Fitting a helical minibinder to an outer membrane barrel protein

A surface made of beta strands offers a binder few deep pockets. This one, on an outer membrane beta-barrel domain protein from Cloacibacterium normanense, mixes greasy side chains and exposed backbone with acidic residues along its strands and loops. The chemical problem was to cover the nonpolar parts without stranding polar groups.

Target sequence: MKKLFLVGALALFGAMNAQKSSEATSKGKWVIETNAGSPLHYLGGSTAFSLTSVDGETIWNVGAEGGYFVADNLAVKAGLGLGDFGEDNLTTYRVGVQYYVNSKFPLAADFTGASTGDESINYFGVEGGYAWFVAPNVALTPKLRYNITLDDQKAPSSFQGLIGFSLFF

Starting binder, 82 residues: GKSFFERVKEIQEKQDAEFKKVAEEIIADDDPEKALEKYIEEMIKAGKDSMDALTFFFGYGMLKGNLELVKIVLEKAAKMLQ

Backbone model:
Amino acid sequence: MKKLFLVGALALFGAMNAQKSSEATSKGKWVIETNAGSPLHYLGGSTAFSLTSVDGETIWNVGAEGGYFVADNLAVKAGLGLGDFGEDNLTTYRVGVQYYVNSKFPLAADFTGASTGDESINYFGVEGGYAWFVAPNVALTPKLRYNITLDDQKAPSSFQGLIGFSLFF
Amino acid sequence: GKSFFERVKEIQEKQDAEFKKVAEEIIADDDPEKALEKYIEEMIKAGKDSMDALTFFFGYGMLKGNLELVKIVLEKAAKMLQ
Repeated sequence: MKKLFLVGALALFGAMNAQKSSEATSKGKWVIETNAGSPLHYLGGSTAFSLTSVDGETIWNVGAEGGYFVADNLAVKAGLGLGDFGEDNLTTYRVGVQYYVNSKFPLAADFTGASTGDESINYFGVEGGYAWFVAPNVALTPKLRYNITLDDQKAPSSFQGLIGFSLFF
Repeated sequence: GKSFFERVKEIQEKQDAEFKKVAEEIIADDDPEKALEKYIEEMIKAGKDSMDALTFFFGYGMLKGNLELVKIVLEKAAKMLQ
């Protein structure tokens, strides 16, 4: 009986998830998102969280982004993060737009960057993913991102994988 | 000394090289899913950020068109959410 209940609950969850995903991205809704991903992609994808050690230096970032749906499936998004790159303090930022194709496939274009106060690395980014709703208002969102450098003397353009954790409300 | 940008590049190239090496070892293993599990468990036991590795492997698998790596990475990430 417990296994049959679990199967039934998963099926019901899937049905609710599909309905909530359409409602979750409707005009007037909000989304909060953070991404798991290495800041080591030349500080691209700046709203990720990460903690790593390379050559005895600790590098970390914690960030999040918020979005507001100005039309069905269309959000304007902004994000901020704080971190360290060895001895340098970082502020990270993102501003852009995101459209959910079929309420499931987010496509985004944005400006991102990281700044130490004196120096900055900045990108124009394009990003696509799949919003896997694990609850009516919670999605796990694997993403692919291409960071187009705005100054190739500072950093190269780079391809990046991310896994997003999204809360809609 | 080295500029901030040169330091960023050098450190990122070292981390990328390490993860790329591990990804290729996982891909070449007779049982890639087991190899991935073992590596992630070792990272967790060492107190390292296993999500950094998983997201790199996801991106690398997509870039290389290695759908088996992509699948096992996403399955592992989903399990860790539980």

All structures here were modelled, so every effect on binding is a prediction and none is a measurement.

The binder started with helix 1 lying across the target's Leu40, Tyr42, Phe85 and Ile121, and helices 3 and 4 against the strands carrying the target's Pro142 and Ile163. Each variant was built on the current lead, the best design up to that point.

1. With R7K/Q12R, predicted affinity held. In helix 1, the binder's Arg7 had formed salt bridges with the target's Glu57 and Asp88 and hydrogen bonded to the backbone of Phe85, whereas lysine only grazed Asp88. Arg12 traded glutamine's bonds to the target backbone at Leu40, His41 and Tyr42 for one to Ser38. These polar networks appeared replaceable, but the starting design remained the lead.

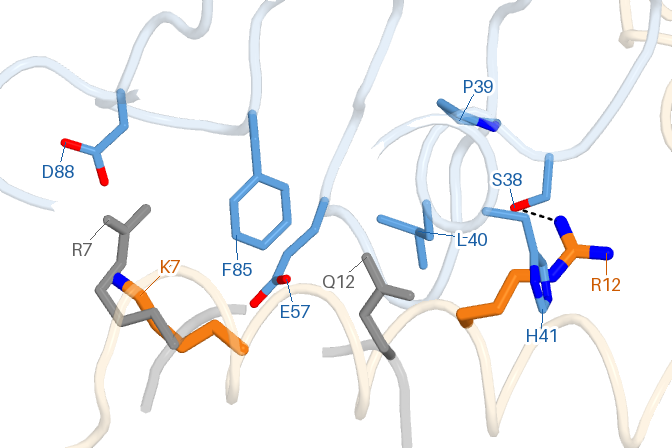
Q12R and R7K near the target's Ser38, Leu40, Glu57 and Asp88, with old side chains gray, new ones orange and target residues blue. These views use one predicted model apiece and draw its polar contacts as dashes; some don't hold up in repeat predictions, and the text doesn't count them.

2. When R7Q/T55H/L81V was introduced, predicted binding declined sharply. The model could no longer place the binder reliably, so there were no new contacts to interpret. The binder's Thr55, in helix 3, had nestled against the target's Ala36, Gly37, Leu162 and Ile163, and its Leu81, in helix 4, against Phe165. Histidine may have been too bulky for that close fit, but any of the three substitutions could have been responsible.

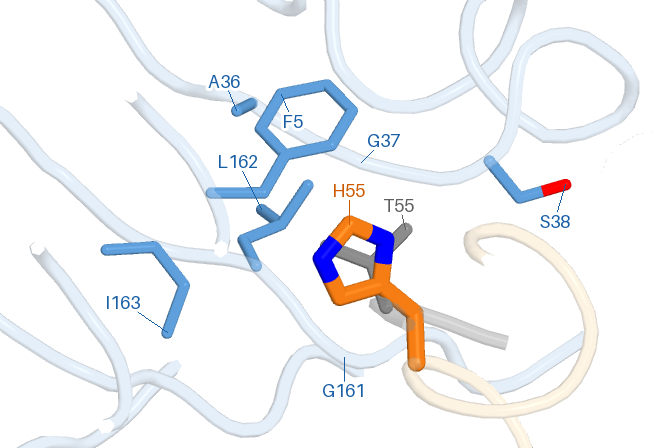
T55H beside the target's Ala36, Gly37, Leu162 and Ile163.

3. F5Y/L63K improved predicted affinity and became the current lead. The binder's Tyr5 kept phenylalanine's contacts with the target's Glu119, Ile121 and Lys154, and added hydrogen bonds to Glu119 and the Ser120 backbone. A ring with a polar tip plausibly suited this mixed patch. In helix 3, Lys63 gave up most of leucine's contact with the target's Phe159. Neither substitution was tried alone, so the credit could not be divided.

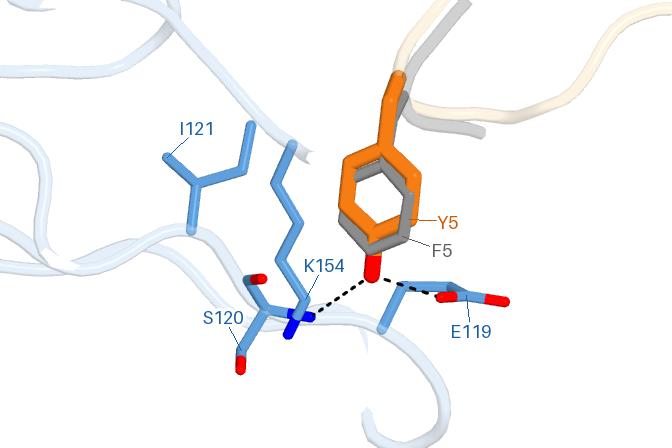
F5Y among the target's Glu119, Ser120, Ile121 and Lys154.

4. Next came Y5L/Q12M, and modelled affinity worsened. The binder's Leu5 reached only the target's Ile121, losing tyrosine's hydrogen bonds and wider coverage. Met12 still lay against the target's Leu40 and His41 but could not bond to the loop backbone as glutamine had. Both positions lost polar contacts, and either might have carried the cost.

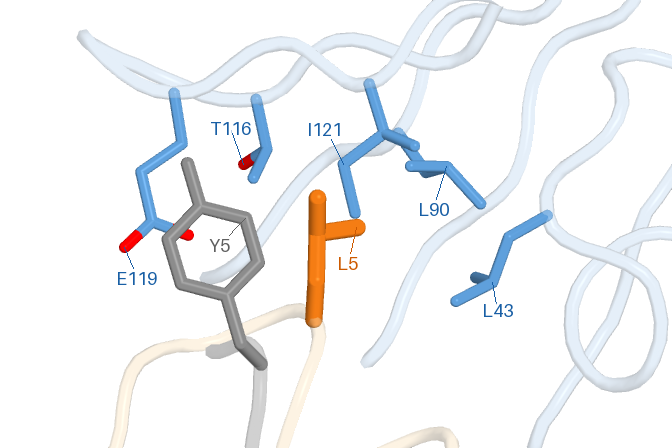
Y5L near the target's Glu119 and Ile121, with the old binder laid onto the new pose.

5. As a result of Y5E, predicted affinity fell steeply. The binder's Glu5 still touched the target's Ile121 and Lys154, but the hydrogen bonds were gone and its carboxylate sat close to that of Glu119. This lone substitution showed that the position mattered, probably because losing the ring and adding charge repulsion compounded each other.

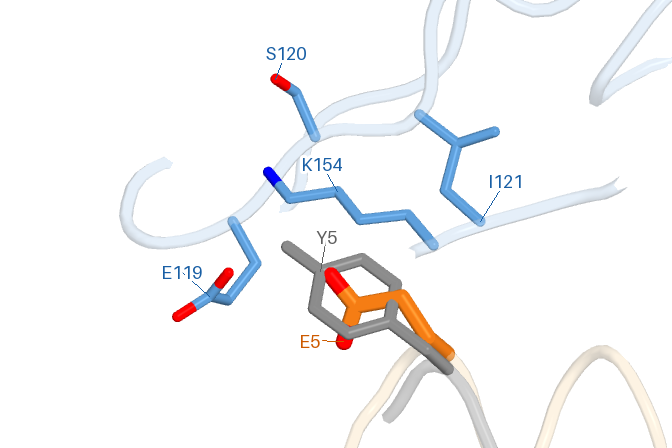
Y5E beside the target's Glu119, Ile121 and Lys154.

6. When R7K/E13S went into the current lead, computed binding held steady. This time the binder's Lys7 kept the salt bridge to the target's Asp88 and contact with Phe85, while dropping the bridge to Glu57 and the backbone hydrogen bond. The binder's Glu13 had only brushed the target's Tyr42, so serine had little to lose. Arginine again looked dispensable, and the lead was unchanged.

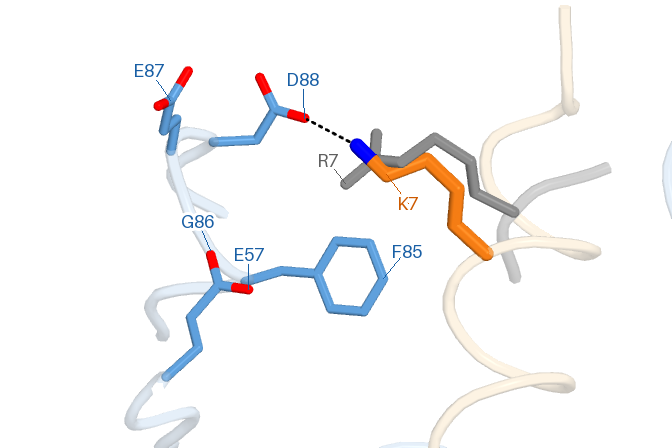
R7K near the target's Glu57, Phe85 and Asp88.

7. I11D/F58W/L74M left predicted affinity about where it was and was not carried forward. In helix 1, Asp11 lost isoleucine's contact with the target's Ile59 and brought a negative charge near Glu57. In helix 3, Trp58 kept phenylalanine's footprint and added hydrogen bonds to the target backbone at Lys143 and Leu162. In helix 4, Met74 extended from the target's Pro142 to Leu140 and Ile163. Gains may have offset a penalty.

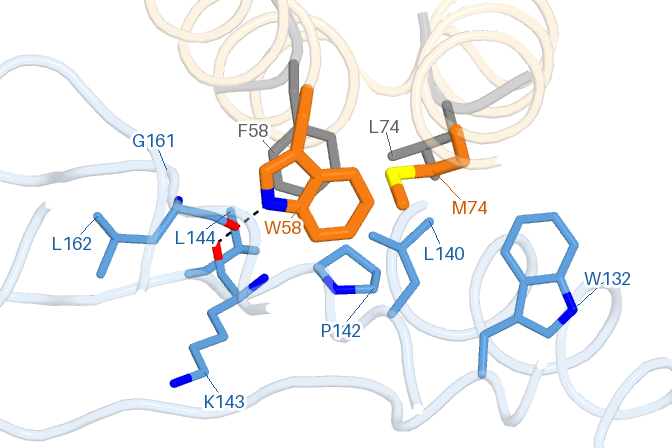
F58W and L74M against the target's Leu140, Pro142, Lys143 and Leu162.

8. F58L was tried alone, and expected affinity worsened. The binder's Phe58 had spread over the target's Pro142, Lys143, Leu144, Gly161 and Ile163, while leucine reached only Pro142. Glycine has no side chain and leaves a shallow hollow in a sheet. A broad, flat ring likely covered that hollow in a way that a smaller, branched side chain could not.

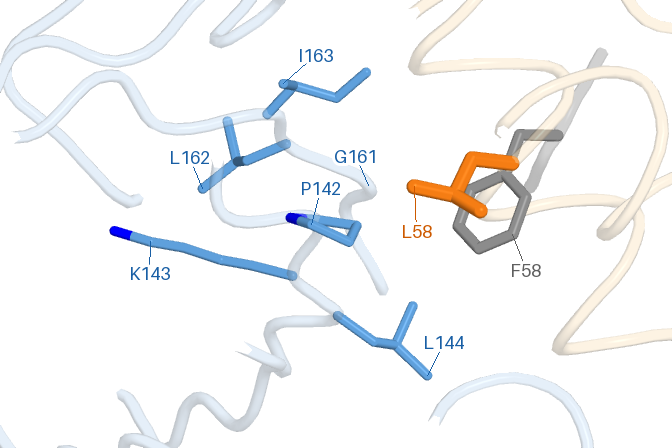
F58L over the target's Pro142, Leu144, Gly161 and Ile163.

9. With V8F/I11M/A77L, predicted affinity decreased. The binder's Phe8 exchanged the target's Tyr42 for Leu40, Met11 added contact with Glu57, and Leu77 in helix 4 settled against Ile163. Nearby, however, the binder's Phe4 lost the target's Leu43 and Glu119, and its Arg7 lost the bridge to Glu57. The added bulk may have disturbed how helix 1 sat.

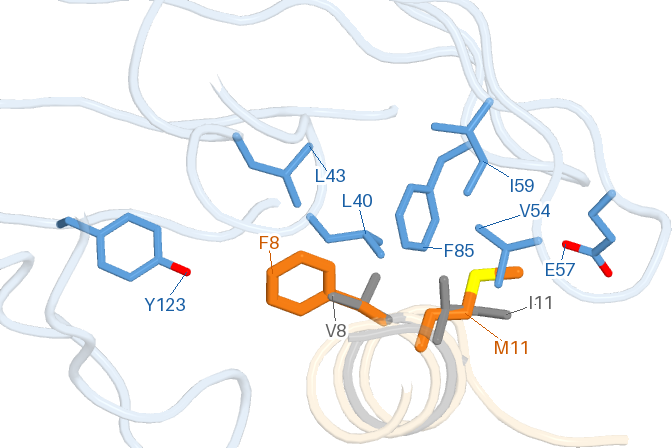
V8F and I11M near the target's Leu40, Leu43, Glu57 and Phe85.

10. When M51W was introduced, predicted binding improved, making this the current lead. Near the start of helix 3, the binder's Met51 had rested against the target's Ala36 alone. Tryptophan kept that contact and reached Phe165 as well. The gain belonged to this substitution, and a likely explanation was that the large indole covered more of an aromatic, nonpolar patch.

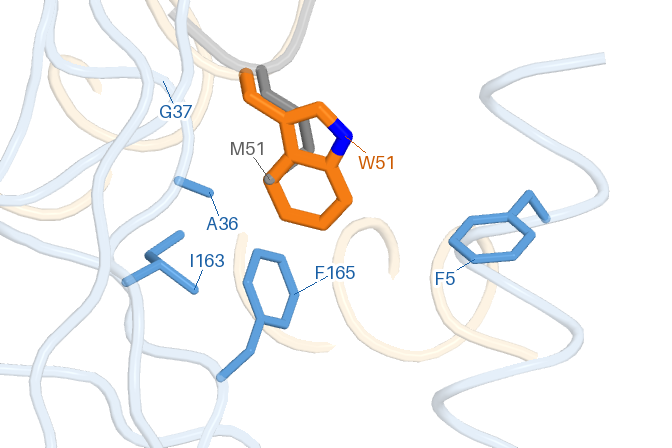
M51W beside the target's Ala36 and Phe165.

11. Y5H/A77Q weakened predicted affinity severely. The binder's His5 preserved most of tyrosine's contacts, including the hydrogen bond to the target's Glu119, though not the one to Ser120. Gln77 found no stable partner where alanine had skimmed the target's Leu140 and Ile163. The binder also shifted, and its Trp51 left the target's Ala36. The modest local changes did not readily explain so large a drop.

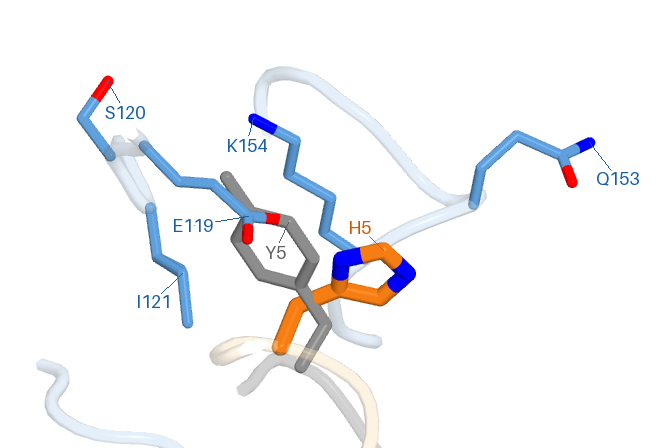
Y5H near the target's Glu119, Ser120, Ile121 and Lys154.

12. Under V8T, modelled affinity was maintained, and the lead stayed. Threonine is shaped like valine but more polar, and in helix 1 it kept the target's Leu43 while releasing Tyr42 and Phe85. The binder's Tyr5 lost its hydrogen bonds, while its Phe4 gained the target's Ala114 and Ile121 and a backbone bond to Glu119. This end of the helix seemed able to trade one set of contacts for another.

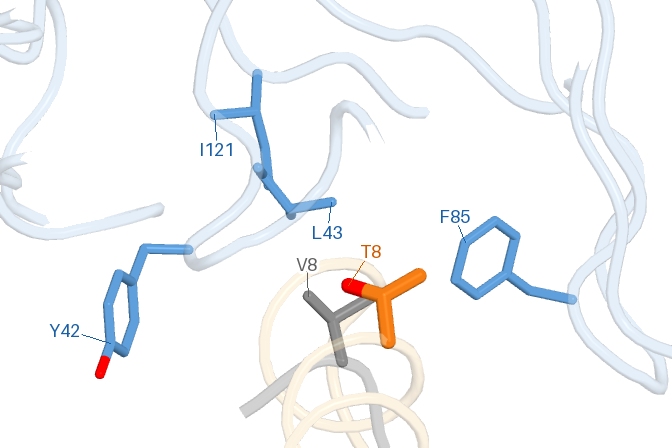
V8T among the target's Tyr42, Leu43 and Phe85.

13. With F58W/M62Y/A77P, predicted affinity held, so these substitutions were also left behind. The binder's Trp58 again hydrogen bonded to the target backbone at Lys143 and Leu162. One turn along helix 3, Tyr62 added the target's Phe159 to methionine's contact with Leu144. Pro77 touched the target's Leu140, but proline tends to strain a helix, which might have cancelled any benefit from the new rings.

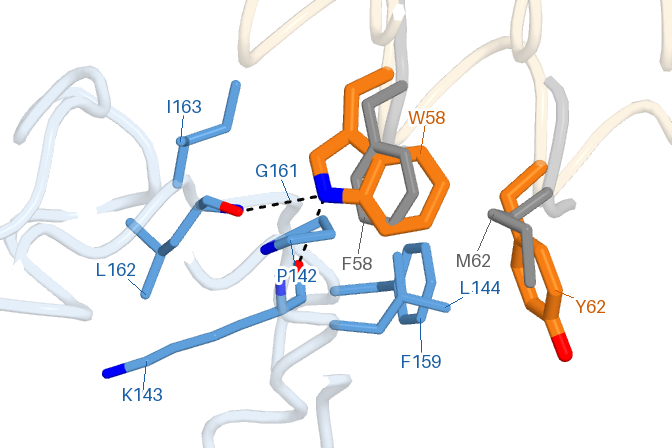
F58W and M62Y along the target's Lys143, Leu144, Phe159 and Leu162.

14. When F58L/A77I was introduced, computed binding declined drastically. The binder's Leu58 kept only a glancing contact with the target's Leu144, and Ile77 made no lasting contact. The binder's Thr55 also lost the target's Ile163. Leucine at 58 had already been costly on an earlier lead, so the missing ring probably contributed, while isoleucine's share remained unknown.

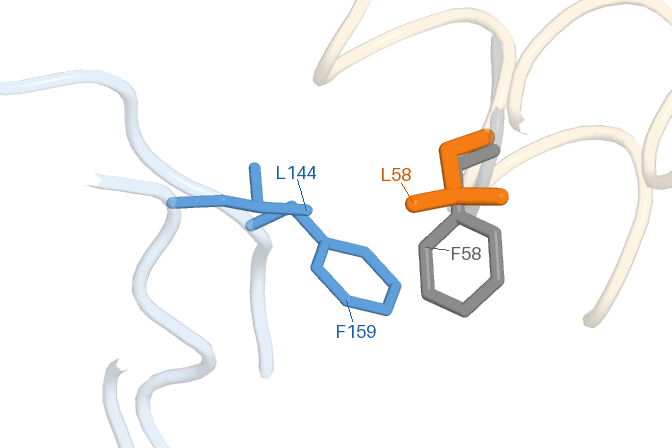
F58L near the target's Leu144 and Phe159, with the old binder laid onto the new pose.

15. K63Y/A77M weakened predicted affinity. Both new side chains found partners, the binder's Tyr63 meeting the target's Phe159 and Met77 meeting Ile163. Yet the binder's Phe58, Leu74 and Ala78 lost the target's Lys143, Pro142 and Trp132, respectively. The larger residues may have propped helices 3 and 4 away from the sheet.

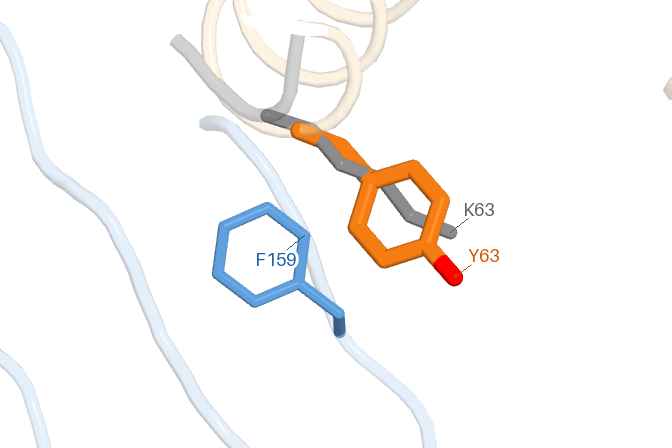
K63Y beside the target's Phe159.

16. With R7K/D49S/G59Y, predicted affinity improved, and this variant took the lead. In helix 3, the binder's Gly59 had hardly reached the target's Phe159 and Gly161, and tyrosine lay against both. Ser49, in the preceding loop, swapped aspartate's hydrogen bond to the target's Leu51 backbone for simple contact. Lys7 kept the target's Phe85 but no salt bridges. The binder shifted, its Phe4 gaining the target's Ala114 and Ser115 while its Tyr5 left Glu119. Filling the space at 59 was an appealing explanation, though no variant isolated it.

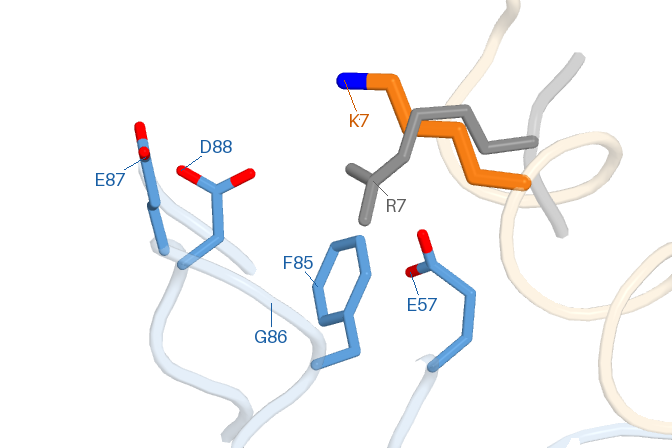
R7K near the target's Glu57, Phe85 and Asp88.

That last variant was the best overall. It carried F5Y/R7K/D49S/M51W/G59Y/L63K, had a confidently modelled interface and was predicted to bind far better than the starting design.

Final sequence: GKSFYEKVKEIQEKQDAEFKKVAEEIIADDDPEKALEKYIEEMIKAGKSSWDALTFFFYYGMKKGNLELVKIVLEKAAKMLQ

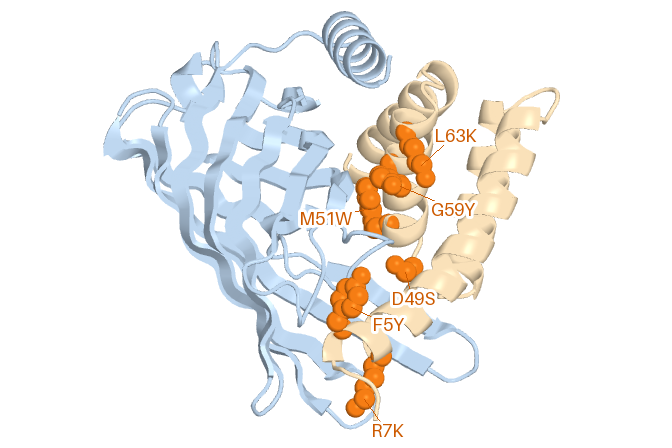
The final complex, with the target pale blue, the binder pale orange and side chains that differ from the start shown as orange spheres.

For this target, the predictions favored broad aromatic side chains on helix 3. The clearest cases were tryptophan at binder position 51, by the target's Phe165, and a ring at 58, over Pro142, Leu144 and Gly161, where phenylalanine beat leucine and tryptophan appeared tolerated. Tyrosine at 59 had support only in combination. The small Thr55 fitted beside these rings, and the binder's Leu74, Ala78 and Leu81 supplied nonpolar contacts from helix 4.

On helix 1, the favored design spread Phe4 between the target's Phe85 and Ile121, kept Val8 and Ile11 against the target's Ile59, and used Lys14 and Gln15 for polar links to the target's Asp55 and Thr52. Tyrosine was the preferred residue at binder position 5, although it ended against the target's Tyr42, Ile121, Ala155 and Pro156 without its earlier hydrogen bonds. Salt bridges from position 7 appeared optional.

The predictions argued most directly against glutamate at binder position 5 and leucine at 58. They also gave no reason to enlarge the binder's Ala77, since no variant that did so improved, though each carried other substitutions. Extra bulk looked useful where it covered open target surface, and risky where neighboring contacts were lost in exchange.